# Side-chain substitutions in a nanobody against an ArsR/SmtB metalloregulator

The target is a bacterial transcription factor of the ArsR/SmtB family of metalloregulators, and the binder is a nanobody (VHH).

Target sequence: MENVLKLMKALSDETKLRIMFLLLEEELCVCELESVLGMEQSRISHALRVLRESGLISERRQAKWMFYKAADLPLALKAYLTEEAETDPRSKGDRIAASELLSSDKPRSKRCPLRDKD

Starting nanobody: QVKLQQSGGGLVQPGGSLRLSCAASESISNAYRMGWYRQAPGNQRELVATITSSGRILYADSVKGRFTISRDNAKNTVYLQMNNLEPGDTAVYYCNLLVREGGINLRPYWGQGTQVTVSS

Folding the sequences together gives this model.
């Protein structure tokens, strides 16, 4: 019960839901999440820490960058969240912005400053 | 280097249909993302439709229900079926292939552009 409660509490937050919906489709760094969501780095980093500790996302280090994506979720949960992400207007706007950002001519290494692990 | 060759544009009346094609010079099976963007004169390029390697699809609101993106991995080709065209759909359409370049970078490849003109 404790793990399910943690997960549900994390998802009952709009910022964390927006991040979760993006990470179901994309593997993103903090700076890309800042750009898409229009939020401060510290707020995004805190939200990512909570999502990671709740088991909803995983992180991967590549050189000096940290990348985040959805964890291996139970099939029913992943399917539900994916459907909500596809039908929600706010999520659609966020996903369009992310797709446009990732397709830009500026490389990620120039777009995202080098960082130590949070 | 991946090269993208587009075809299928042209002049069409409102309500008409066109099918755009974009053939890649290399396999698209492992592309990070593929899609179609468009740019009308005086505007910024905008997303029309994208499809991921896993088959997840995203449409701009302005084209939802009228346009369909698809791909054929065997032919290394992505398609855009455009139905019930409106004058507001007039633009140059660009196909896009987003590929992992190594390290953290993704590299976009763009087709040459295909003019679509919808006029009465």
């Amino acid at each position: 019960m404790e793990n399910v409660l943690k997960l549900m509490k994390a998802l009952s937050d709009e910022t964390k839901l927006r991040i979760m919906f993006l990470l179901l489709e994309e593997e993103l760094c903090v700076c890309e999440l800042e750009s898409v969501l229009g939020m401060e780095q510290s707020r995004i980093s805190h939200a990512l820490r909570v999502l990671r500790e709740s088991g909803l996302i995983s992180e991967r280090r590549q050189a000096k960058w940290m990348f985040y994506k959805a964890a291996d979720l139970p099939l029913a949960l992943k399917a539900y969240l994916t459907e909500e992400a596809e039908t929600d207007p706010r999520s659609k706007g966020d996903r369009i912005a992310a797709s446009e950002l990732l397709s830009s001519d500026k490389p990620r290494s120039k777009r995202c400053p080098l960082r130590d692990k949070d | 280097q991946v090269k993208l060759q587009q075809s299928g544009g042209g002049l069409v009346q409102p309500g008409g249909s066109l099918r755009l094609s974009c053939a890649a010079s290399e396999s698209i099976s492992n592309a990070y993302r593929m899609g179609w963007y468009r740019q009308a004169p005086g505007n910024q390029r905008e997303l029309v439709a994208t499809i991921t390697s896993s088959g997840r699809i995203l449409y701009a609101d302005s084209v939802k229900g009228r346009f369909t993106i698809s791909r054929d991995n065997a032919k290394n080709t992505v398609y855009l079926q455009m139905n019930n065209l409106e004058p507001g759909d007039t633009a140059v359409y660009y196909c896009n292939l987003l590929v992992r370049e190594g390290g953290i970078n993704l590299r976009p490849y763009w087709g040459q552009g295909t003019q679509v003109t919808v006029s009465s």

The site on the target includes an acidic stretch, Glu25 to Glu27, and a helical surface running from Thr82 to Ser103. It also takes in the strand residues Arg60, Gln62, Trp65 and Phe67, with Arg108 and Ser109 nearby. Both chains are numbered sequentially, without an antibody numbering scheme.

All structures and binding effects here are computed, not measured, and may be mistaken. Each trial makes substitutions in the baseline, the best nanobody design up to that point, and is compared with it.

## CDR1 and CDR2 at the acidic stretch

Trial 1 makes p.Arg33Gln in CDR1, where the arginine forms a salt bridge with target Glu26 and rests against target Ser99. Predicted affinity falls sharply, and the starting design remains the baseline. The variant cannot be placed reliably on the target, so its contacts are unknown. Glutamine is polar but neutral, which suggests that this acidic surface needs a positive charge opposite it.

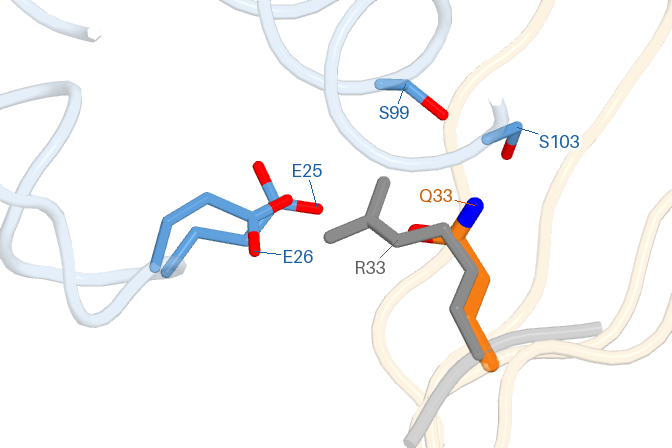
The p.Arg33Gln variant is overlaid on the baseline pose, with the old side chain in gray, the new one in orange and target Glu25, Glu26, Ser99 and Ser103 in blue. These views use one predicted model apiece and draw its polar contacts as dashes; the description keeps to bonds found in a majority of the models.

Trial 2 alters CDR2 with p.Thr52Ser/p.Arg56Met. Thr52 only grazes target Glu25. Arg56 lies against that glutamate, hydrogen-bonds to the backbone of target Leu24 and pairs with target Glu86, but also sits near the positive charge of target Arg95. The pair is predicted to improve binding and becomes the baseline. Ser52 now meets target Glu25, Met56 fits against target Leu24, Glu25 and Thr82, and binder Ser54 gains hydrogen bonds to the target backbone at Leu24 and Glu25. A smaller residue at 52 may let the loop settle closer, while methionine gives up a salt bridge for nonpolar contact without charge repulsion. Their contributions cannot be separated.

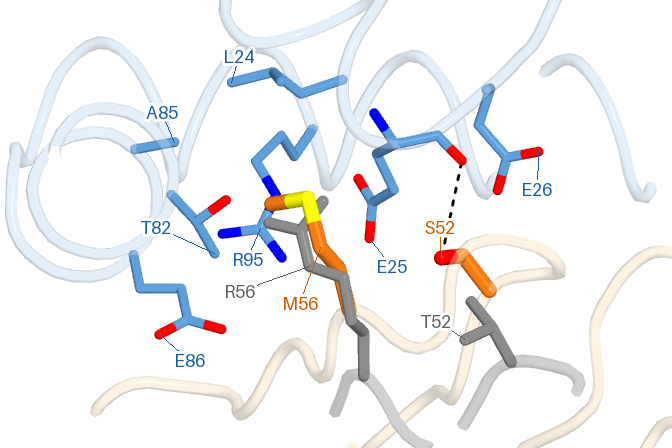
Substitutions p.Thr52Ser/p.Arg56Met are shown with target Leu24, Glu25, Thr82, Glu86 and Arg95.

## The CDR loops across the acidic stretch and strand patch

Trial 3 combines p.Met56Glu/p.Ile104Thr. Met56 contacts target Leu24, Glu25 and Thr82, while Ile104 in CDR3 nestles among target Gln62, Trp65, Phe67, Arg108 and Ser109. The combination is predicted to destabilize the complex severely and is dropped. No dependable binding arrangement emerges. Glutamate may be repelled by target Glu25, and threonine offers the aromatic patch less hydrophobic surface, so either could be responsible.

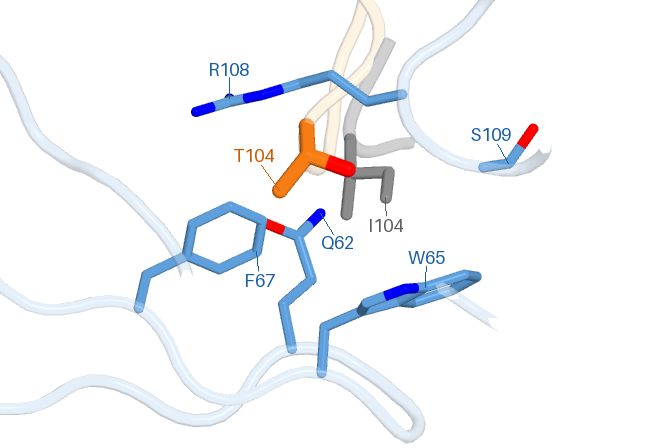
Substitution p.Ile104Thr is overlaid on the baseline pose among target Gln62, Trp65, Phe67, Arg108 and Ser109.

In trial 4, p.Ser52Arg replaces the small CDR2 residue lying against target Glu25. The variant is a far poorer predicted binder, and serine stays. Its position on the target is uncertain. Although a positive charge might seem suited to a neighboring glutamate, there is probably too little room here for arginine.

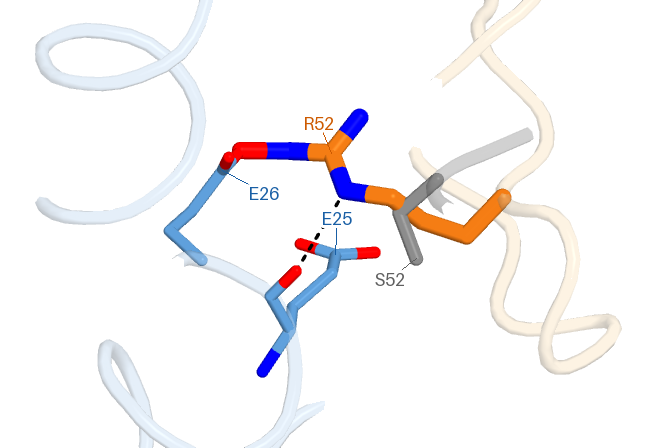
Substitution p.Ser52Arg appears beside target Glu25 and Glu26.

Trial 5 introduces p.Met56Asn/p.Leu106Tyr. The methionine touches target Leu24, Glu25 and Thr82, and the CDR3 leucine leans on target Arg108. The change is computed to be strongly unfavorable and is not kept. Asn56 hydrogen-bonds to target Glu25 but no longer reaches Leu24 or Thr82, while Tyr106 still meets target Arg108. Binder Tyr32, Arg33 and Ser52 also lose contacts. A short polar residue may cover the surface opposite position 56 poorly, although the bulkier tyrosine could also shift the nanobody.

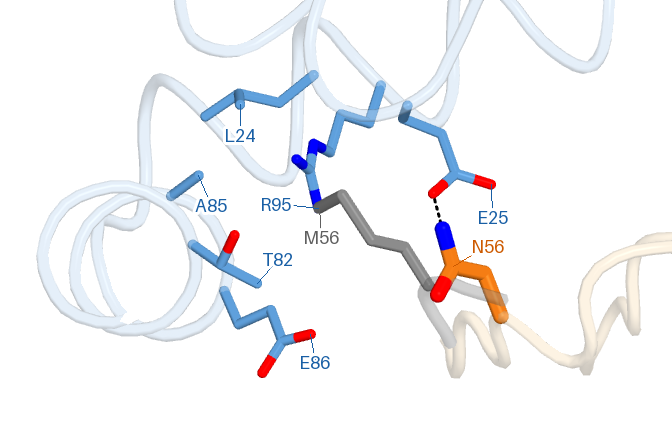
The view of p.Met56Asn includes target Leu24, Glu25, Thr82 and Glu86.

Trial 6 changes adjacent CDR2 residues with p.Ser52Asn/p.Ser53Thr. Ser52 abuts target Glu25, and Ser53 only brushes target Glu25 and Glu26. Predicted affinity falls, leaving the baseline as it is. Asn52 hydrogen-bonds to the backbone of target Glu25, but Thr53 has no persistent partner, and binder Ser54 loses its hold on target Leu24 and Glu25. The added bulk plausibly disturbs the fit of the loop more than the new bond can offset.

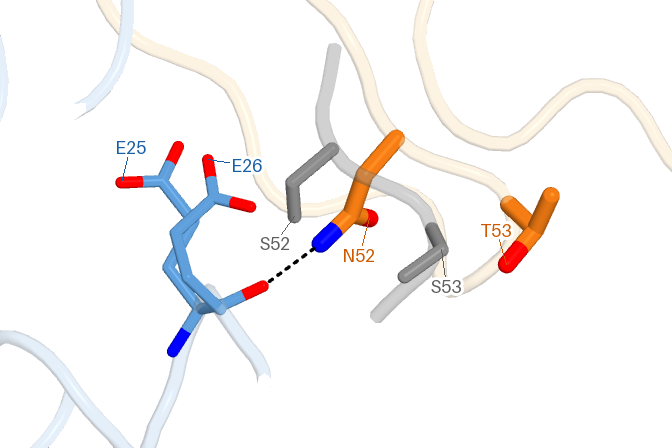
Substitutions p.Ser52Asn/p.Ser53Thr are drawn with target Glu25 and Glu26.

Trial 7 tests p.Arg33Gly/p.Asn105Leu. In this baseline, Arg33 forms salt bridges with target Glu25 and Glu26 and touches target Ser99, while Asn105 in CDR3 hydrogen-bonds to the backbone of target Arg108 and Ser109 and to the Ser109 side chain. The substitutions are predicted to impair binding greatly and are discarded. The resulting complex is too uncertain to describe. Glycine removes the charge, as glutamine does in trial 1, and a leucine side chain cannot form hydrogen bonds, so both may contribute.

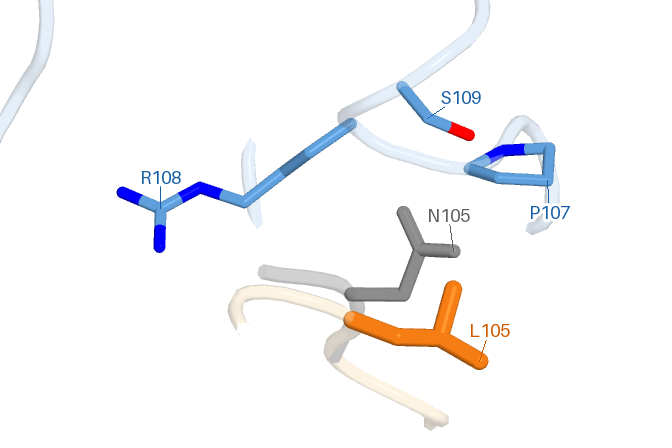
Substitution p.Asn105Leu is superimposed on the baseline pose near target Pro107, Arg108 and Ser109.

Trial 8 makes p.Leu106Met at the CDR3 position resting on target Arg108. Predicted affinity is essentially unchanged, and the baseline keeps leucine. Methionine makes the same contact, and the backbone of binder Ile57 gains a hydrogen bond to target Glu86. These similarly sized nonpolar side chains appear interchangeable here.

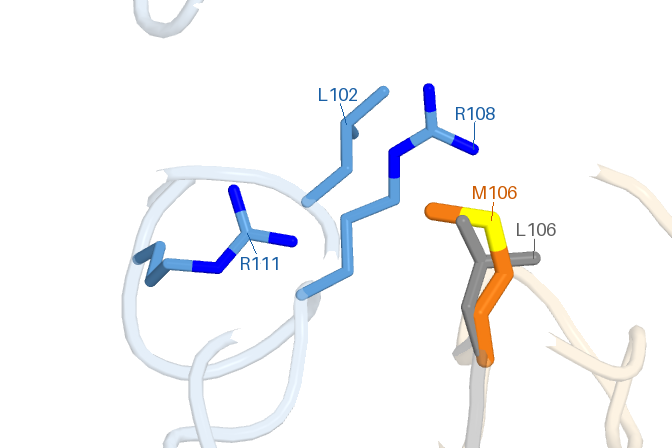
Target Leu102, Arg108 and Arg111 are shown around p.Leu106Met.

In trial 9, p.Ser52Thr/p.Asn105Asp replaces the serine against target Glu25 and the asparagine bonded to target Arg108 and Ser109. The pair is computed to be unfavorable and is set aside. Both new residues keep those contacts, but binder Ser54 loses its interactions with target Leu24 and Glu25. This reverses a change seen in trial 2 and suggests that even an extra methyl group at 52 alters how CDR2 sits. A cost from the new charge at 105 cannot be excluded.

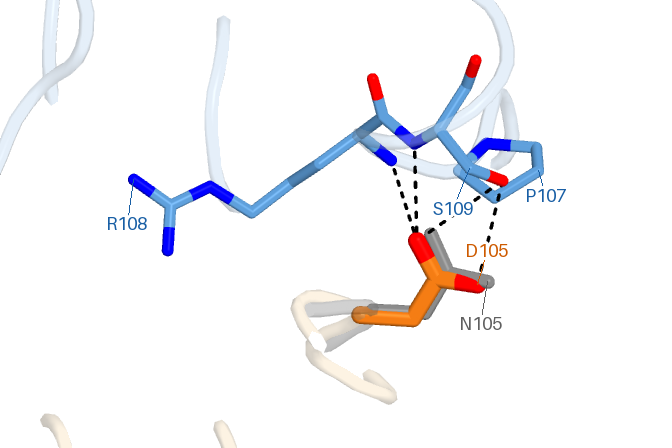
Substitution p.Asn105Asp is shown with target Pro107, Arg108 and Ser109.

Trial 10 applies p.Ser52Arg/p.Pro108Tyr. Ser52 contacts target Glu25, and Pro108 in CDR3 sits against target Ser103. Predicted affinity falls steeply, so neither substitution is retained. The nanobody has no well-defined placement. Arginine at 52 has a similar effect alone, which leaves the role of the tyrosine unresolved.

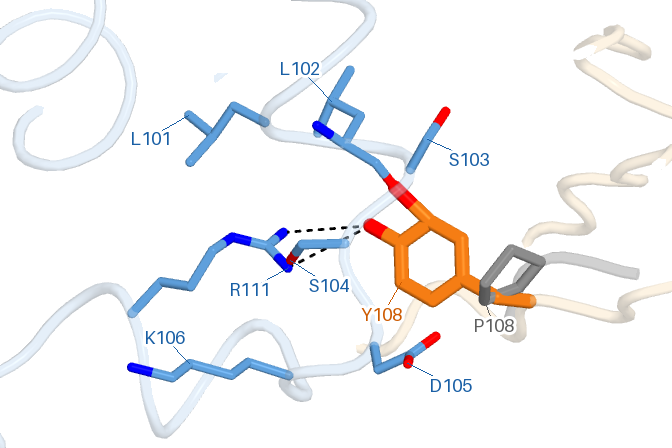
The close-up of p.Pro108Tyr includes target Leu102, Ser103, Ser104 and Asp105.

Trial 11 pairs p.Tyr32Phe/p.Ser52Arg. Tyr32 in CDR1 hydrogen-bonds to the backbone of target Glu27, and Ser52 lies on target Glu25. This variant is a much poorer predicted binder and is rejected. Its contacts cannot be assigned with confidence. Crowding by arginine is again a sufficient explanation, so the trial says little about the tyrosine hydroxyl.

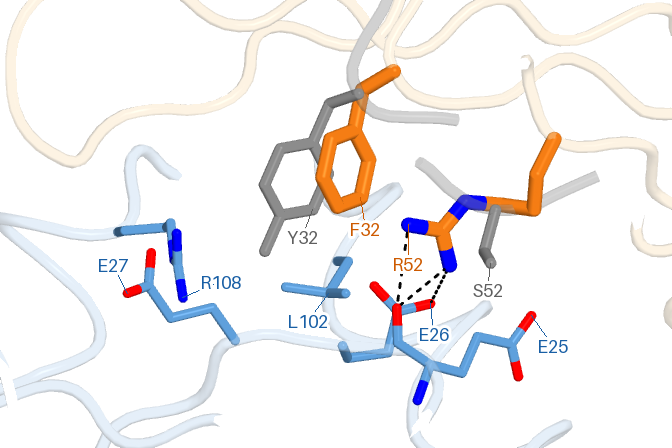
Substitutions p.Tyr32Phe/p.Ser52Arg appear with target Glu25, Glu26, Glu27 and Leu102.

## The CDR2 turn and the CDR1 and CDR3 contacts

Trial 12 makes p.Ser52Gln/p.Ser54Lys. Both serines touch target Glu25, and Ser54 also hydrogen-bonds to the target backbone at Leu24 and Glu25. The change is predicted to destabilize the complex and is not carried forward. Gln52 bonds to the backbone of target Glu25, but Lys54 finds no lasting contact, and binder Met56 loses target Leu24 and Thr82. Longer side chains seem to displace the turn, even when one carries a charge complementary to the site.

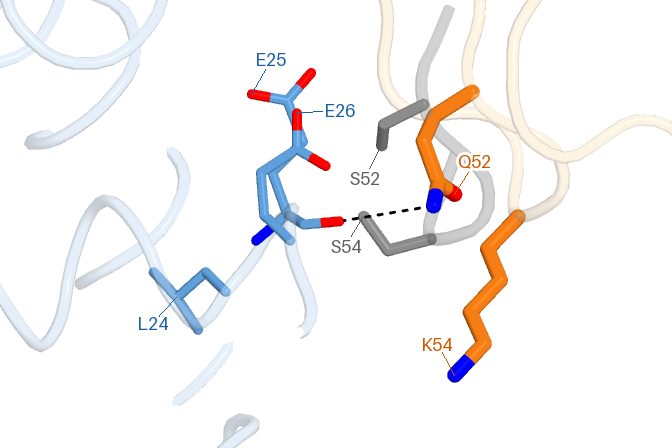
Target Leu24, Glu25 and Glu26 are drawn beside p.Ser52Gln/p.Ser54Lys.

Trial 13 introduces p.Tyr32Phe/p.Ile104Val. The tyrosine bonds to the backbone of target Glu27, and the isoleucine contacts target Gln62, Trp65, Phe67, Arg108 and Ser109. The pair is computed to be about neutral, and the baseline stands. Phe32 lies against target Glu26 and Leu102, Val104 keeps the isoleucine's partners except Arg108, and binder Arg100 is no longer close to the like-charged target Arg60. Retaining an aromatic ring and a branched nonpolar side chain may be enough, although opposing effects could also cancel.

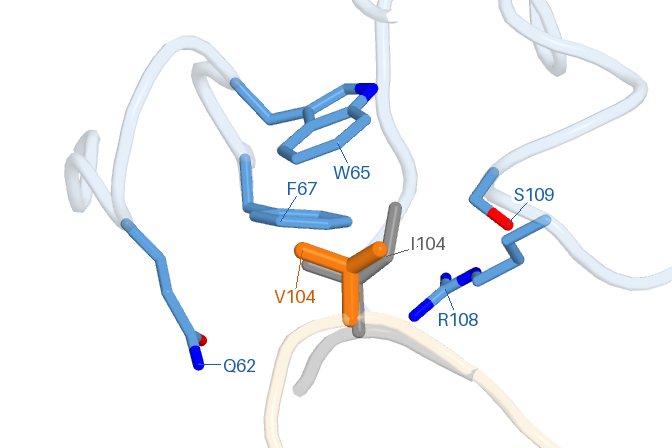
Substitution p.Ile104Val is shown among target Gln62, Trp65, Phe67, Arg108 and Ser109.

In trial 14, p.Ser54Leu replaces the serine that bonds to the backbone of target Leu24 and Glu25. The substitution is predicted to impair binding and is dropped. Leu54 rests on target Glu25 and Glu26 and shares a backbone-to-backbone hydrogen bond with Glu25, but the bond to Leu24 is gone. A bulky hydrophobic group probably suits this turn and its acidic surroundings poorly.

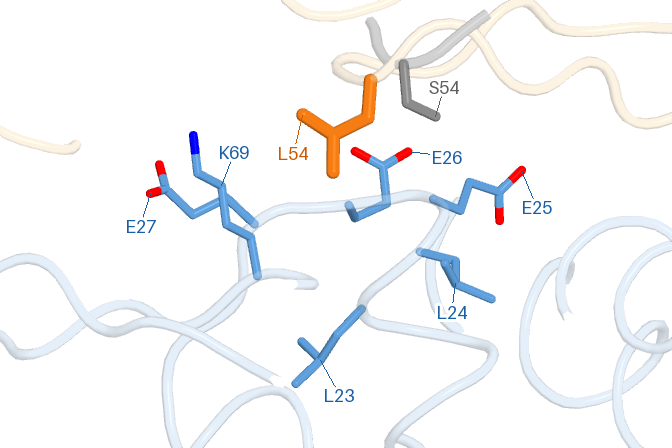
Substitution p.Ser54Leu appears alongside target Leu24, Glu25, Glu26 and Glu27.

Trial 15 tests p.Arg33Lys, where arginine pairs with target Glu25 and Glu26 and touches target Ser99. Predicted affinity rises, and the variant becomes the baseline. Lysine keeps the salt bridges and hydrogen-bonds to target Ser99. Binder Tyr32, Ile57 and Leu98 gain contacts with target Leu102, Glu86 and Ser103, respectively, while binder Tyr37 loses its bond to target Ser99 and binder Ser54 loses its bonds to the target backbone. The smaller charged group may fit better between the acidic stretch and the helix, and the Ser54 bonds appear dispensable in this setting.

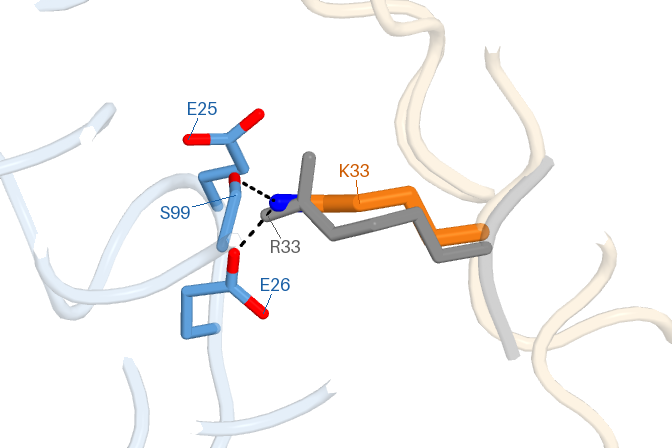
Substitution p.Arg33Lys is drawn with target Glu25, Glu26 and Ser99.

Trial 16 combines p.Ser54Gly/p.Gly103Ser. Ser54 now only skims target Leu24 and Glu25, and Gly103 in CDR3 has marginal contact with target Gln62. The pair is predicted to stabilize the complex and is kept. Gly54 makes no sustained contact, whereas binder Ser103 lies against target Gln62 and hydrogen-bonds through its backbone to target Arg60. Target Ser109 gains a hydrogen bond from binder Asn105 and loses its contact with binder Ile104. The benefit could come from the new CDR3 contacts, from glycine easing the CDR2 turn, or from both.

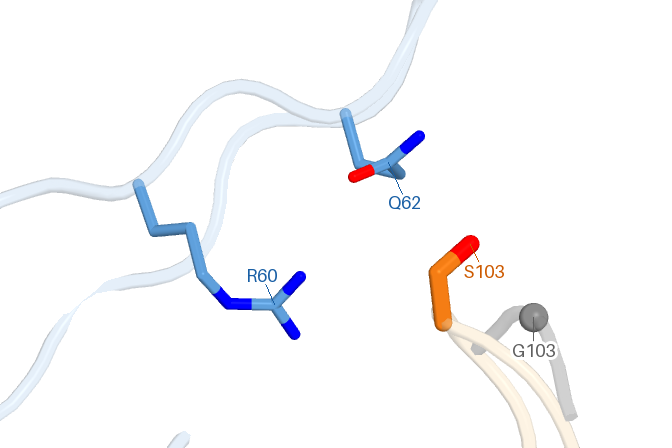
Substitution p.Gly103Ser is shown next to target Arg60 and Gln62.

## The whole interface

The best design overall carries p.Arg33Lys/p.Thr52Ser/p.Ser54Gly/p.Arg56Met/p.Gly103Ser. It is a far better predicted binder than the starting nanobody, and its interface is modelled with confidence.

Final nanobody: QVKLQQSGGGLVQPGGSLRLSCAASESISNAYKMGWYRQAPGNQRELVATISSGGMILYADSVKGRFTISRDNAKNTVYLQMNNLEPGDTAVYYCNLLVREGSINLRPYWGQGTQVTVSS

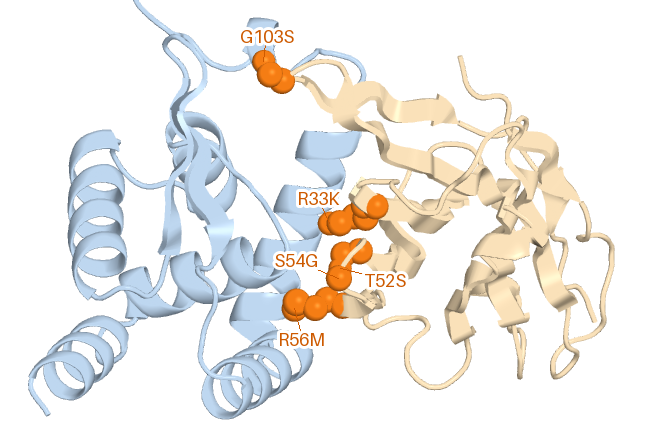
The whole final complex has the target in pale blue and the binder in pale orange, with side chains that differ from the start as orange spheres.

At the target's acidic stretch, the predictions favor a positive charge at binder position 33, with lysine ahead of arginine, next to an aromatic residue at 32. In CDR2 they favor small residues, serine at 52 and glycine or serine at 54, together with methionine at 56 against target Leu24 and Thr82.

In CDR3, the favored designs have serine at 103, a branched hydrophobic residue at 104 against target Trp65 and Phe67, asparagine at 105 bonded to target Arg108 and Ser109, and leucine or methionine at 106. Many of these preferences rest on paired substitutions and are therefore tentative. Binder Tyr37, Leu47, Leu58, Asp61, Asn96 and Leu98 engage the target's helical surface, but no alternatives to them are tested.

The predictions argue most directly against removing the charge at binder position 33 or adding bulk at 52 or 54, and less directly against short polar or acidic residues at 56 and a polar one at 104. On this target, a complementary charge or an added hydrogen bond is expected to help only where the side chain also fits.